# Side-chain swaps in a minibinder against a SoxYZ-like carrier

The target was a quinoprotein dehydrogenase-associated SoxYZ-like carrier from Pseudomonadota, possibly just one domain of the protein.

Target sequence: MCYIKQLDTKFLAAIGIWMLFVTSISHAATNDPDPNSSPEWKAIKLMMFGERKINPDGNGVVRLFLNTKADDASTVPVMVNGLIDQTSEKYIKTLYLIVEGNPSPIAGVFHFSPRSGRMKVETRLRFEQFSFVRAVAETNDGELYISQRYVHASGGCSSPGGKNKLSESLLGKIRFRIDDVVEFNRPVLVQMQVRHPNESSLAADFDVNRVPQFVRNVAVTYNENMVMTAQVDFSLSDNPLFVFYFVPEEEGELKVRVEDTHDKVFERSVFIGEGVVASGS

Starting binder, 93 residues: DKEEEEKELKDLAEKIFSKLDDDKAKKQLDRLVEFFSDSKDHWLRRQLKKALKLFDEKFVPNKKKKNKEKTDEDFERFLRMMARIARFIIRNR

Predicted structure:
């Protein structure tokens, strides 16, 4: 299909661009504002984490990557990597993705099990105003770690994103992409995208009597065992993208369930065996 | 003490309320306090009180009239943010 090939090409180009940006950004010193001066962040920290200590600079546990200047504030690529292996003894249990400059500052909370092998979340965010994006990782021992960067982007939640209104027949269609040759007991990278308008409550063409329709819950299982779950909102861009790892220990079914604010449920699965996974299924 | 913490939250809210001119900010403050008045979540109520104290220390409205409307608008956004965080926490318990 032509649009599937275009999507794959754009996704491959985005991954390549991100790798180049990560390399370049890693060499540059940050000119971010003081990350602790934001009154919004101080309130969020109190309400989400209380007085718990948050270890700065990721402390070898979590790292956030992004381009700090965005061409399109409605679609800013963000990558968060766990820097520890996911084991039953120690793993990143929860990732909080926070953009205090947005109308809904908790962009997502992602929950993991050791079955992910390694924690990774790539997605695309909207930015309403200049803001830190903050990745707070919680390990299963209760420790908290933060990696954060300041982003110069604005208007991404209030811009009219409805010009390319999704047709009803495409709503909720889920695409998987797995480029790796699958080997059992090794982490496999999955790219999953949901066709969805993911409406912002600030869009000017919104019917004031209608609840904004956006993806709220995502659940990923492999052979009925939890890989990742997430609570998200309209701070994710339209056609929400999720890139994450799982570890297949045997052949089986990778399944995604997505629920939106209008109580619609979208499900898709793909069979996983050793070797090449058929693209587009 | 549950009763004492609720009273302290309401007292703080009344203090802040008297400093506001903007009706939207006043209504949002009332809704936030009402939302938590019957809550059994005492930890969240304490965090809300601490967050509101940040306003009293940092966002105290300036009596200079030309800046007052913008200060009240900023506070309304802050209260709306806090309400969204509180709903997120409760929904995902």

The site comprised a target helix from Pro39 to Phe49, a loop around Pro103 to Ile106, and strands carrying Val109, Arg216 and Gln231. The binder faced it mainly with helices 3 and 5. Nothing here was measured: the structures were computed, and every outcome was inferred from them. Each trial was built on and compared with the best design so far, called the parent.

## The end of helix 5 and the middle of helix 3

Trial 1 combined Ile89Ala with Arg91Tyr and was predicted to bind worse. Binder Ile89 had rested against target Met47 and Met48, whereas the short alanine kept no steady contact. Tyr91 removed a positive charge from beside target Arg216, hydrogen-bonded to that residue through the backbone and touched Phe214. However, the binder shifted and its Lys50 lost a salt bridge to target Glu51. Either swap could have been responsible.

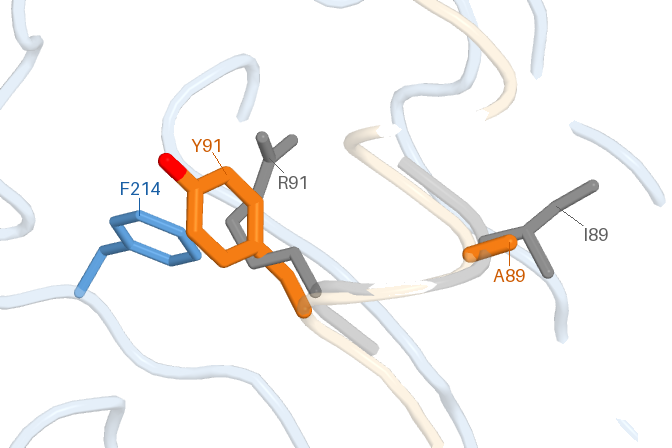
Arg91Tyr and Ile89Ala with target Phe214, the old binder laid onto the new pose; in close-ups, old side chains are gray, new ones orange and target residues blue. Here and below, any dashes link polar atoms that lie close in one sampled model; the text follows the consensus of the predictions, so the two can differ.

Trial 2, Phe88Tyr, gave a large predicted loss. The binder's phenylalanine had lain against target Ile106, Val109 and Gln231, and with tyrosine no reliable placement emerged. Only a hydroxyl had been added, so this partly hydrophobic spot may have lacked room or a hydrogen-bond partner for it.

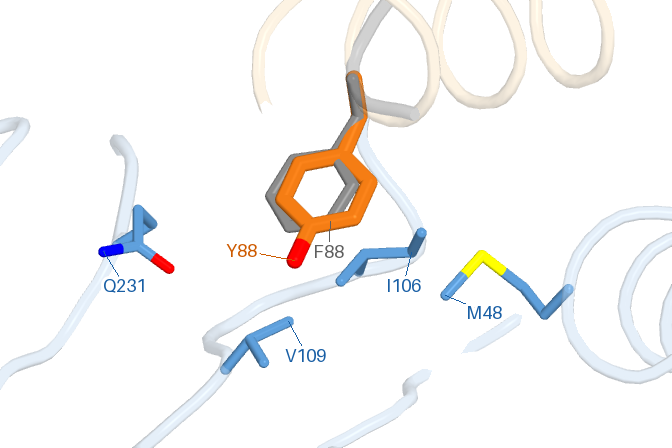
Phe88Tyr with target Met48, Ile106, Val109 and Gln231.

In trial 3, Ala51Pro and Phe59Leu had a negative predicted effect. Binder position 51 traded target Ala43 for Leu46, while position 59 made no steady contact before or after. The binder moved, and its Gln47 let go of target Leu46 and Met47. Proline lacks the backbone NH that a helix needs, making it the likelier culprit, though it was not tested alone.

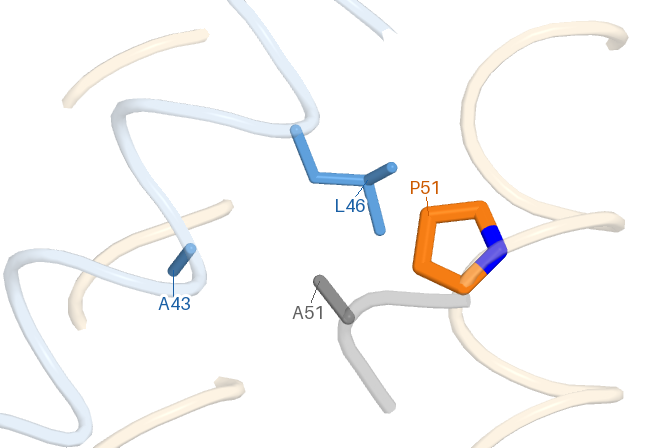
Ala51Pro with target Ala43 and Leu46.

## The face of the target helix

Trial 4 brought together Trp43Asn, Gln47Gly, Met81Asp and Ile85Trp, and was predicted to bind far worse. All four original binder residues had touched the target helix, and the variant could not be placed with confidence. Plausible causes included lost surface at 43 and 47, an aspartate facing target Glu40, and a bulky tryptophan where Ile85 had nestled among target Ile44, Met47, Met48 and Pro105.

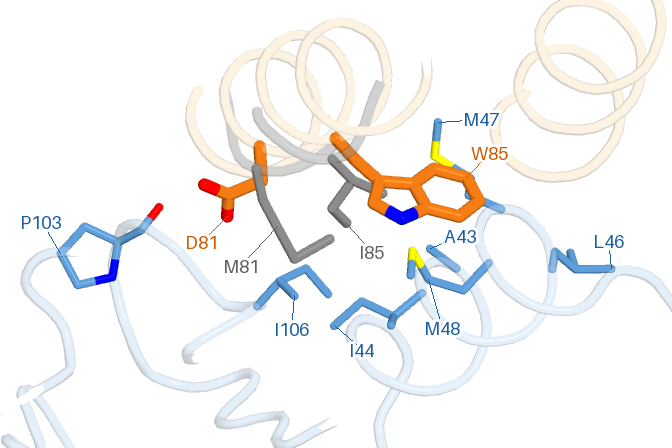
Ile85Trp and Met81Asp, laid onto the parent's pose, with target Ala43, Ile44, Leu46, Met47, Met48, Pro103 and Ile106.

Trial 5 paired Ala51Val with Lys58Val for a predicted gain. Binder Ala51 had reached only target Ala43, but valine also met Leu46 and Met47. Val58 made no steady contact here, yet removed a positive charge from beside target Lys42. Elsewhere, binder Phe36 picked up target Met47. Fuller hydrophobic packing and less repulsion could both have contributed, and this pair was carried forward.

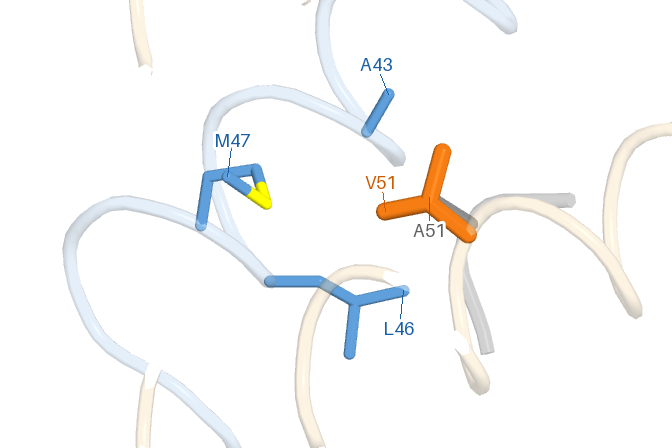
Ala51Val with target Ala43, Leu46 and Met47.

## The target loop and neighbouring strands

With Arg84Gln and Phe88Ile, trial 6 was predicted to bind much worse. Binder Gln84 gave up arginine's hydrogen bond to the target Pro103 backbone, forming others with Ser104, Asp233 and the Ile106 backbone. Ile88 retained target Ile106 and Val109 but missed Gln231. The new hydrogen bonds apparently did not make up for what was lost.

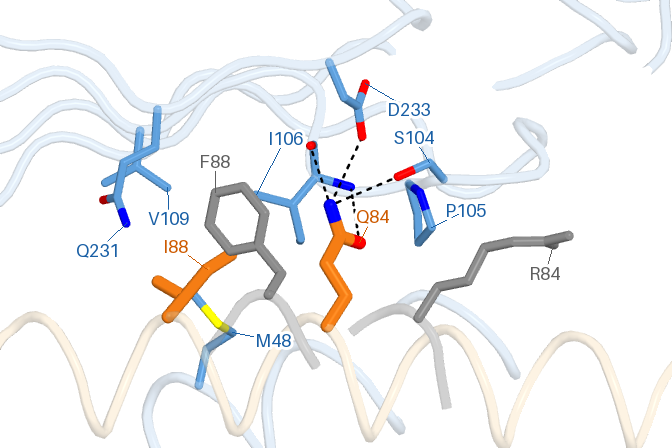
Arg84Gln and Phe88Ile with target Met48, Ser104, Pro105, Ile106, Val109, Gln231 and Asp233.

Trial 7 tested Phe88Ile alone, and the predicted effect was strongly negative. Isoleucine held only target Ile106, losing Val109 and Gln231, and binder Asn92 also left Gln231. This swap was therefore sufficient for a large loss, probably because a short, branched side chain could not span the surface covered by the flat ring.

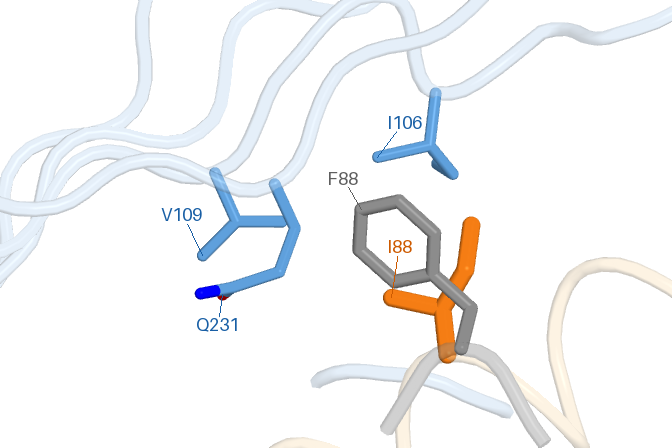
Phe88Ile with target Ile106, Val109 and Gln231.

Trial 8 introduced Gln47Arg, Arg80Gln, Arg84Gln and Ile85Leu, which together were predicted to be helpful. Binder Arg47 hydrogen-bonded to the backbone of target Met47 and reached Gly50, plausibly suiting the exposed carbonyls at the end of a helix. Leu85 kept isoleucine's partners, target Ile44, Met47 and Pro105, and also engaged Met48 and Ile106. Gln84 stayed against target Pro103 and Ser104 without the old hydrogen bond, while Gln80 just grazed Pro103 and Leu202. No single swap could be credited, and all four entered the parent.

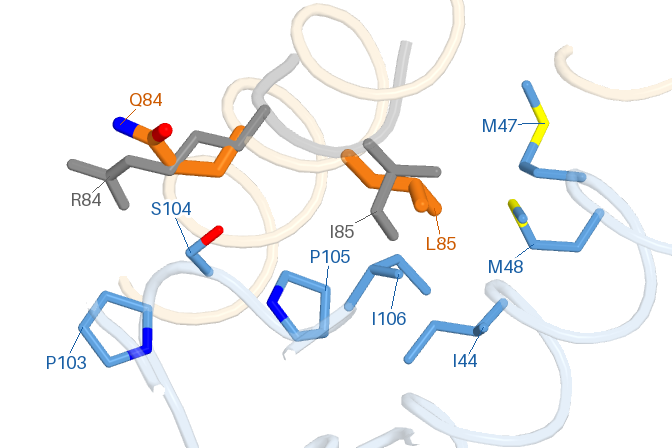
Ile85Leu and Arg84Gln with target Ile44, Met47, Met48, Pro103, Ser104, Pro105 and Ile106.

## Helix 1, away from the site

Glu5Gln, in trial 9, was predicted to be harmless, with no clear benefit either. Neither side chain at this binder position made steady contact with the target, so removing the charge presumably mattered little. The parent kept Glu5.

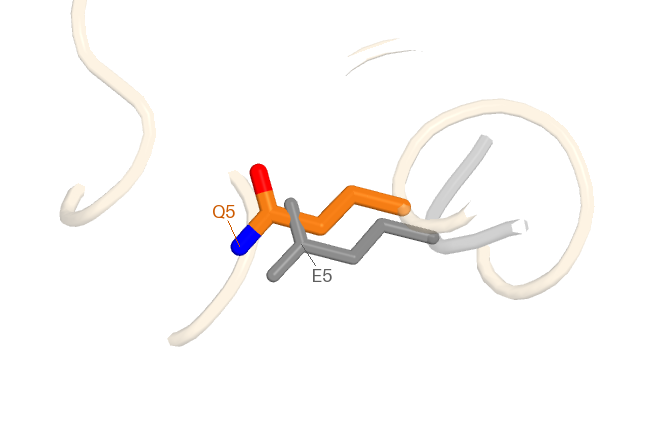
Glu5Gln, with no target residue close enough to be drawn.

## Helix 5 across the hydrophobic patch

Trial 10 made the swaps Phe55Tyr, Met81Arg, Phe88Thr and Arg91Val, and a predicted loss followed. Binder Tyr55 lost phenylalanine's contact with target Pro39. Arg81 hydrogen-bonded to the target Asn102 backbone but abandoned Glu40 and Ile44. Thr88 reached only target Ile106, while Val91 met Gln231 in a shifted pose. Losing the ring at 88 was a reasonable suspect, although the penalty was milder than with isoleucine, so other swaps may have partly compensated.

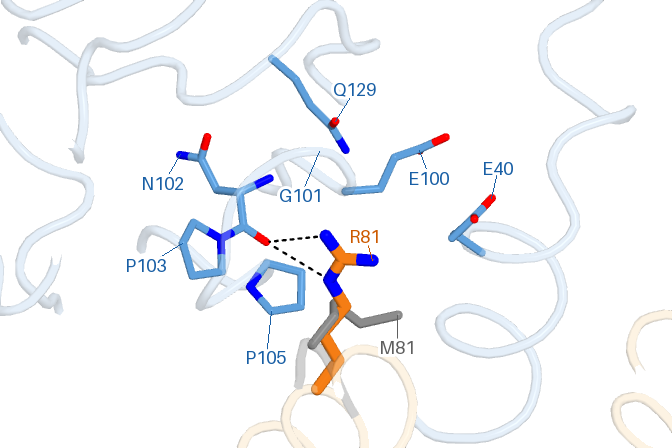
Met81Arg with target Glu40, Glu100, Gly101, Asn102, Pro103, Pro105 and Gln129.

Trial 11's lone swap, Phe88Leu, was predicted to be very harmful. Leucine still touched target Ile106 and Val109 but not Gln231. The binder shifted, separating its Gln84 from target Pro103 and its Leu85 from Pro105. Hydrophobicity alone seemed insufficient at 88, where the ring's shape may have held helix 5 in position.

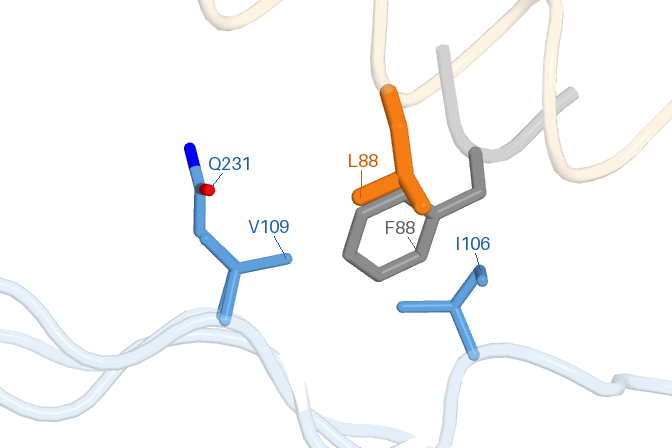
Phe88Leu with target Ile106, Val109 and Gln231.

For Arg47Glu plus Leu85Gln, in trial 12, the predicted loss was large, and no dependable pose was found. Glutamate could not donate the hydrogen bond that binder Arg47 had made to the target Met47 backbone. Glutamine would have put a polar amide among Leu85's hydrophobic partners. Either change might have disrupted the interface.

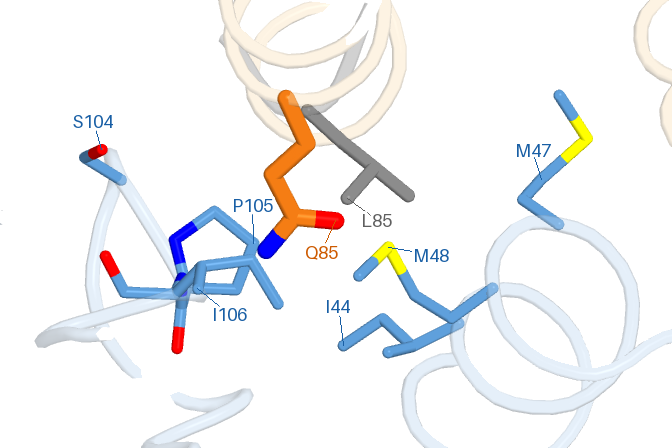
Leu85Gln, laid onto the parent's pose, with target Ile44, Met47, Met48, Ser104, Pro105 and Ile106.

Trial 13 coupled Ile89Val with Arg91Met and was predicted to bind far worse. Binder Val89 only brushed target Met47 and Met48, against which isoleucine had sat firmly. Met91 lost arginine's faint contacts with target Arg216 and Asp233. The pose also shifted, pulling binder Leu85 off target Pro105, so small local changes may have unsettled the central packing.

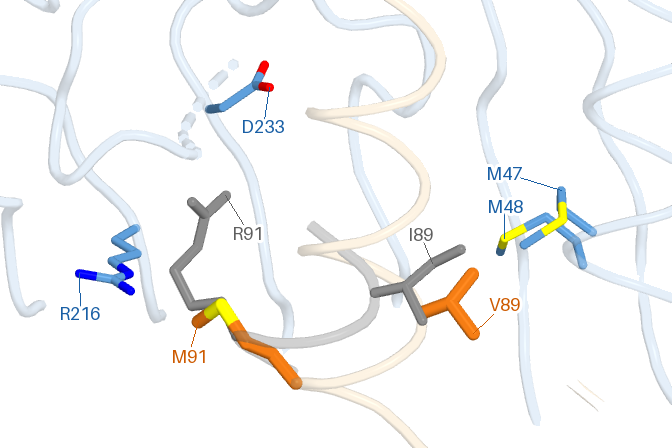
Ile89Val and Arg91Met with target Met47, Met48, Arg216 and Asp233.

In trial 14, Leu85Pro and Phe88Ile produced a steep predicted loss. The binder adopted a different pose, with Pro85 missing target Ile44 and Met47, and Ile88 missing Gln231. Proline probably strained helix 5, but Phe88Ile had already been very costly alone, leaving proline's share unclear.

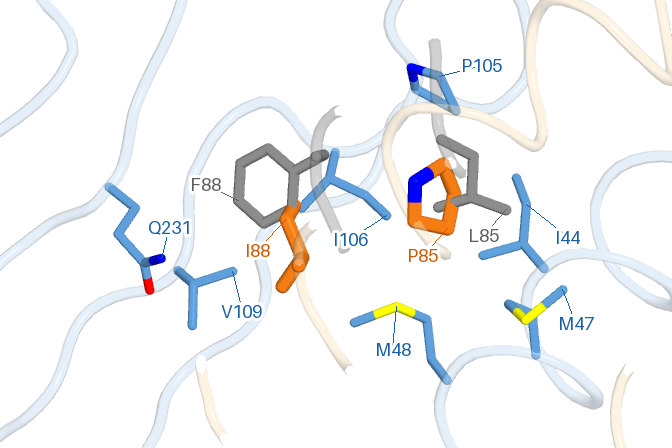
Leu85Pro and Phe88Ile with target Ile44, Met47, Met48, Pro105, Ile106, Val109 and Gln231.

## The two ends of the target helix

Trial 15, Phe55Met, was predicted to bind better. Binder Phe55 had touched target Pro39, yet methionine made no steady contact. Binder Leu54 gained target Ala43, while binder Met82 lost target Met47. These contacts did not really explain the gain, though a flexible side chain may have let helix 3 settle. Met55 was carried forward.

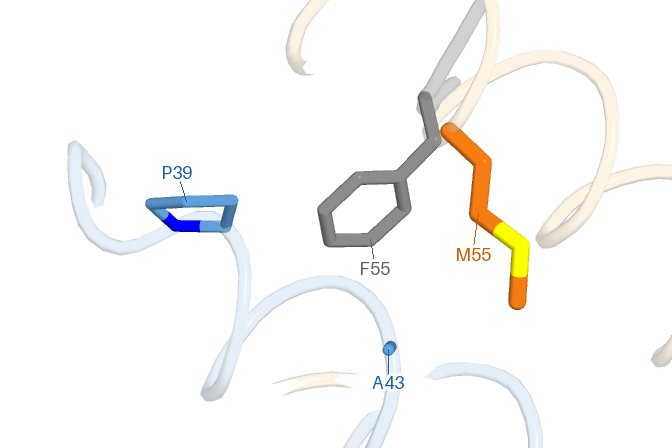
Phe55Met with target Pro39 and Ala43.

Trial 16 tried Ile89Val alone, and its predicted effect was negative. One methyl group smaller, the binder side chain lost target Met47 and only skimmed Met48. Together with the alanine and valine variants in trials 1 and 13, this suggested that position 89 needed isoleucine's reach.

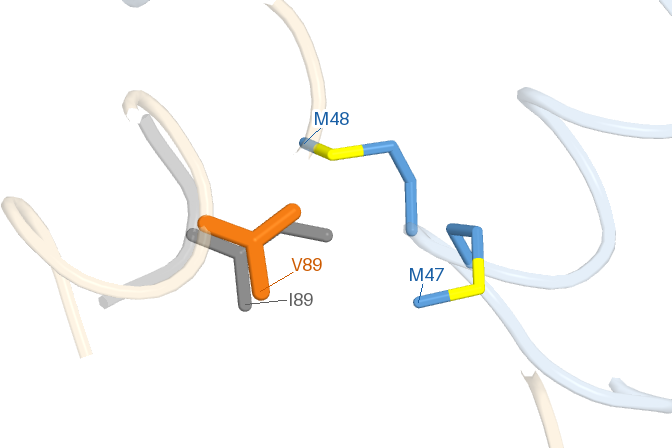
Ile89Val with target Met47 and Met48.

## What this target wants from a binder

The best design came from trial 15 and was predicted to bind far better than the start, with a confidently modelled interface. It carried Gln47Arg, Ala51Val, Phe55Met, Lys58Val, Arg80Gln, Arg84Gln and Ile85Leu.

Final sequence: DKEEEEKELKDLAEKIFSKLDDDKAKKQLDRLVEFFSDSKDHWLRRRLKKVLKLMDEVFVPNKKKKNKEKTDEDFERFLQMMAQLARFIIRNR

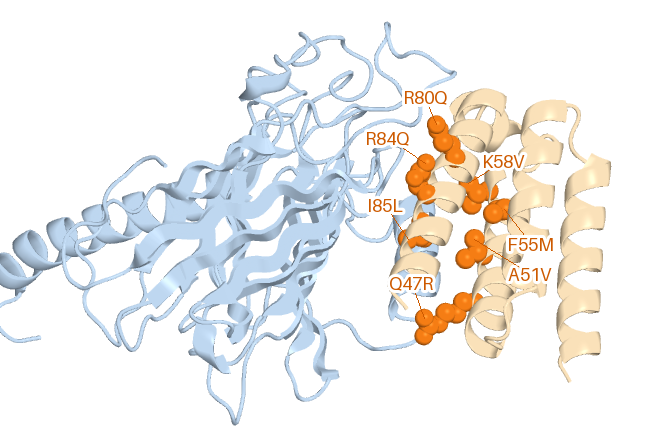
The whole final complex, with the target pale blue, the binder pale orange and side chains that differ from the start as orange spheres.

The predictions favored a hydrophobic core on binder helix 5. The clearest requirement was phenylalanine at 88, spanning target Ile106, Val109 and Gln231. Isoleucine suited 89, against target Met47 and Met48. Leucine fitted at 85, bridging the target helix and loop, with Met81 beside it covering target Ile44 and Pro105.

On helix 3, the predictions favored methionine over phenylalanine at 55. They also supported valine at 51 against target Ala43, Leu46 and Met47, arginine at 47 bonding to the target backbone, and an uncharged residue at 58 near target Lys42. Those three, like Leu85, were tested only in combinations.

The modelled outcomes argued against tyrosine or aliphatic side chains at 88 and anything shorter at 89. With less certainty, they discouraged proline within the contact helices, polar or very bulky residues at 85, and acidic ones at 47 or 81. Binder Arg91 remained close to target Arg216, but no variant that removed this like-charge pairing was predicted to bind better.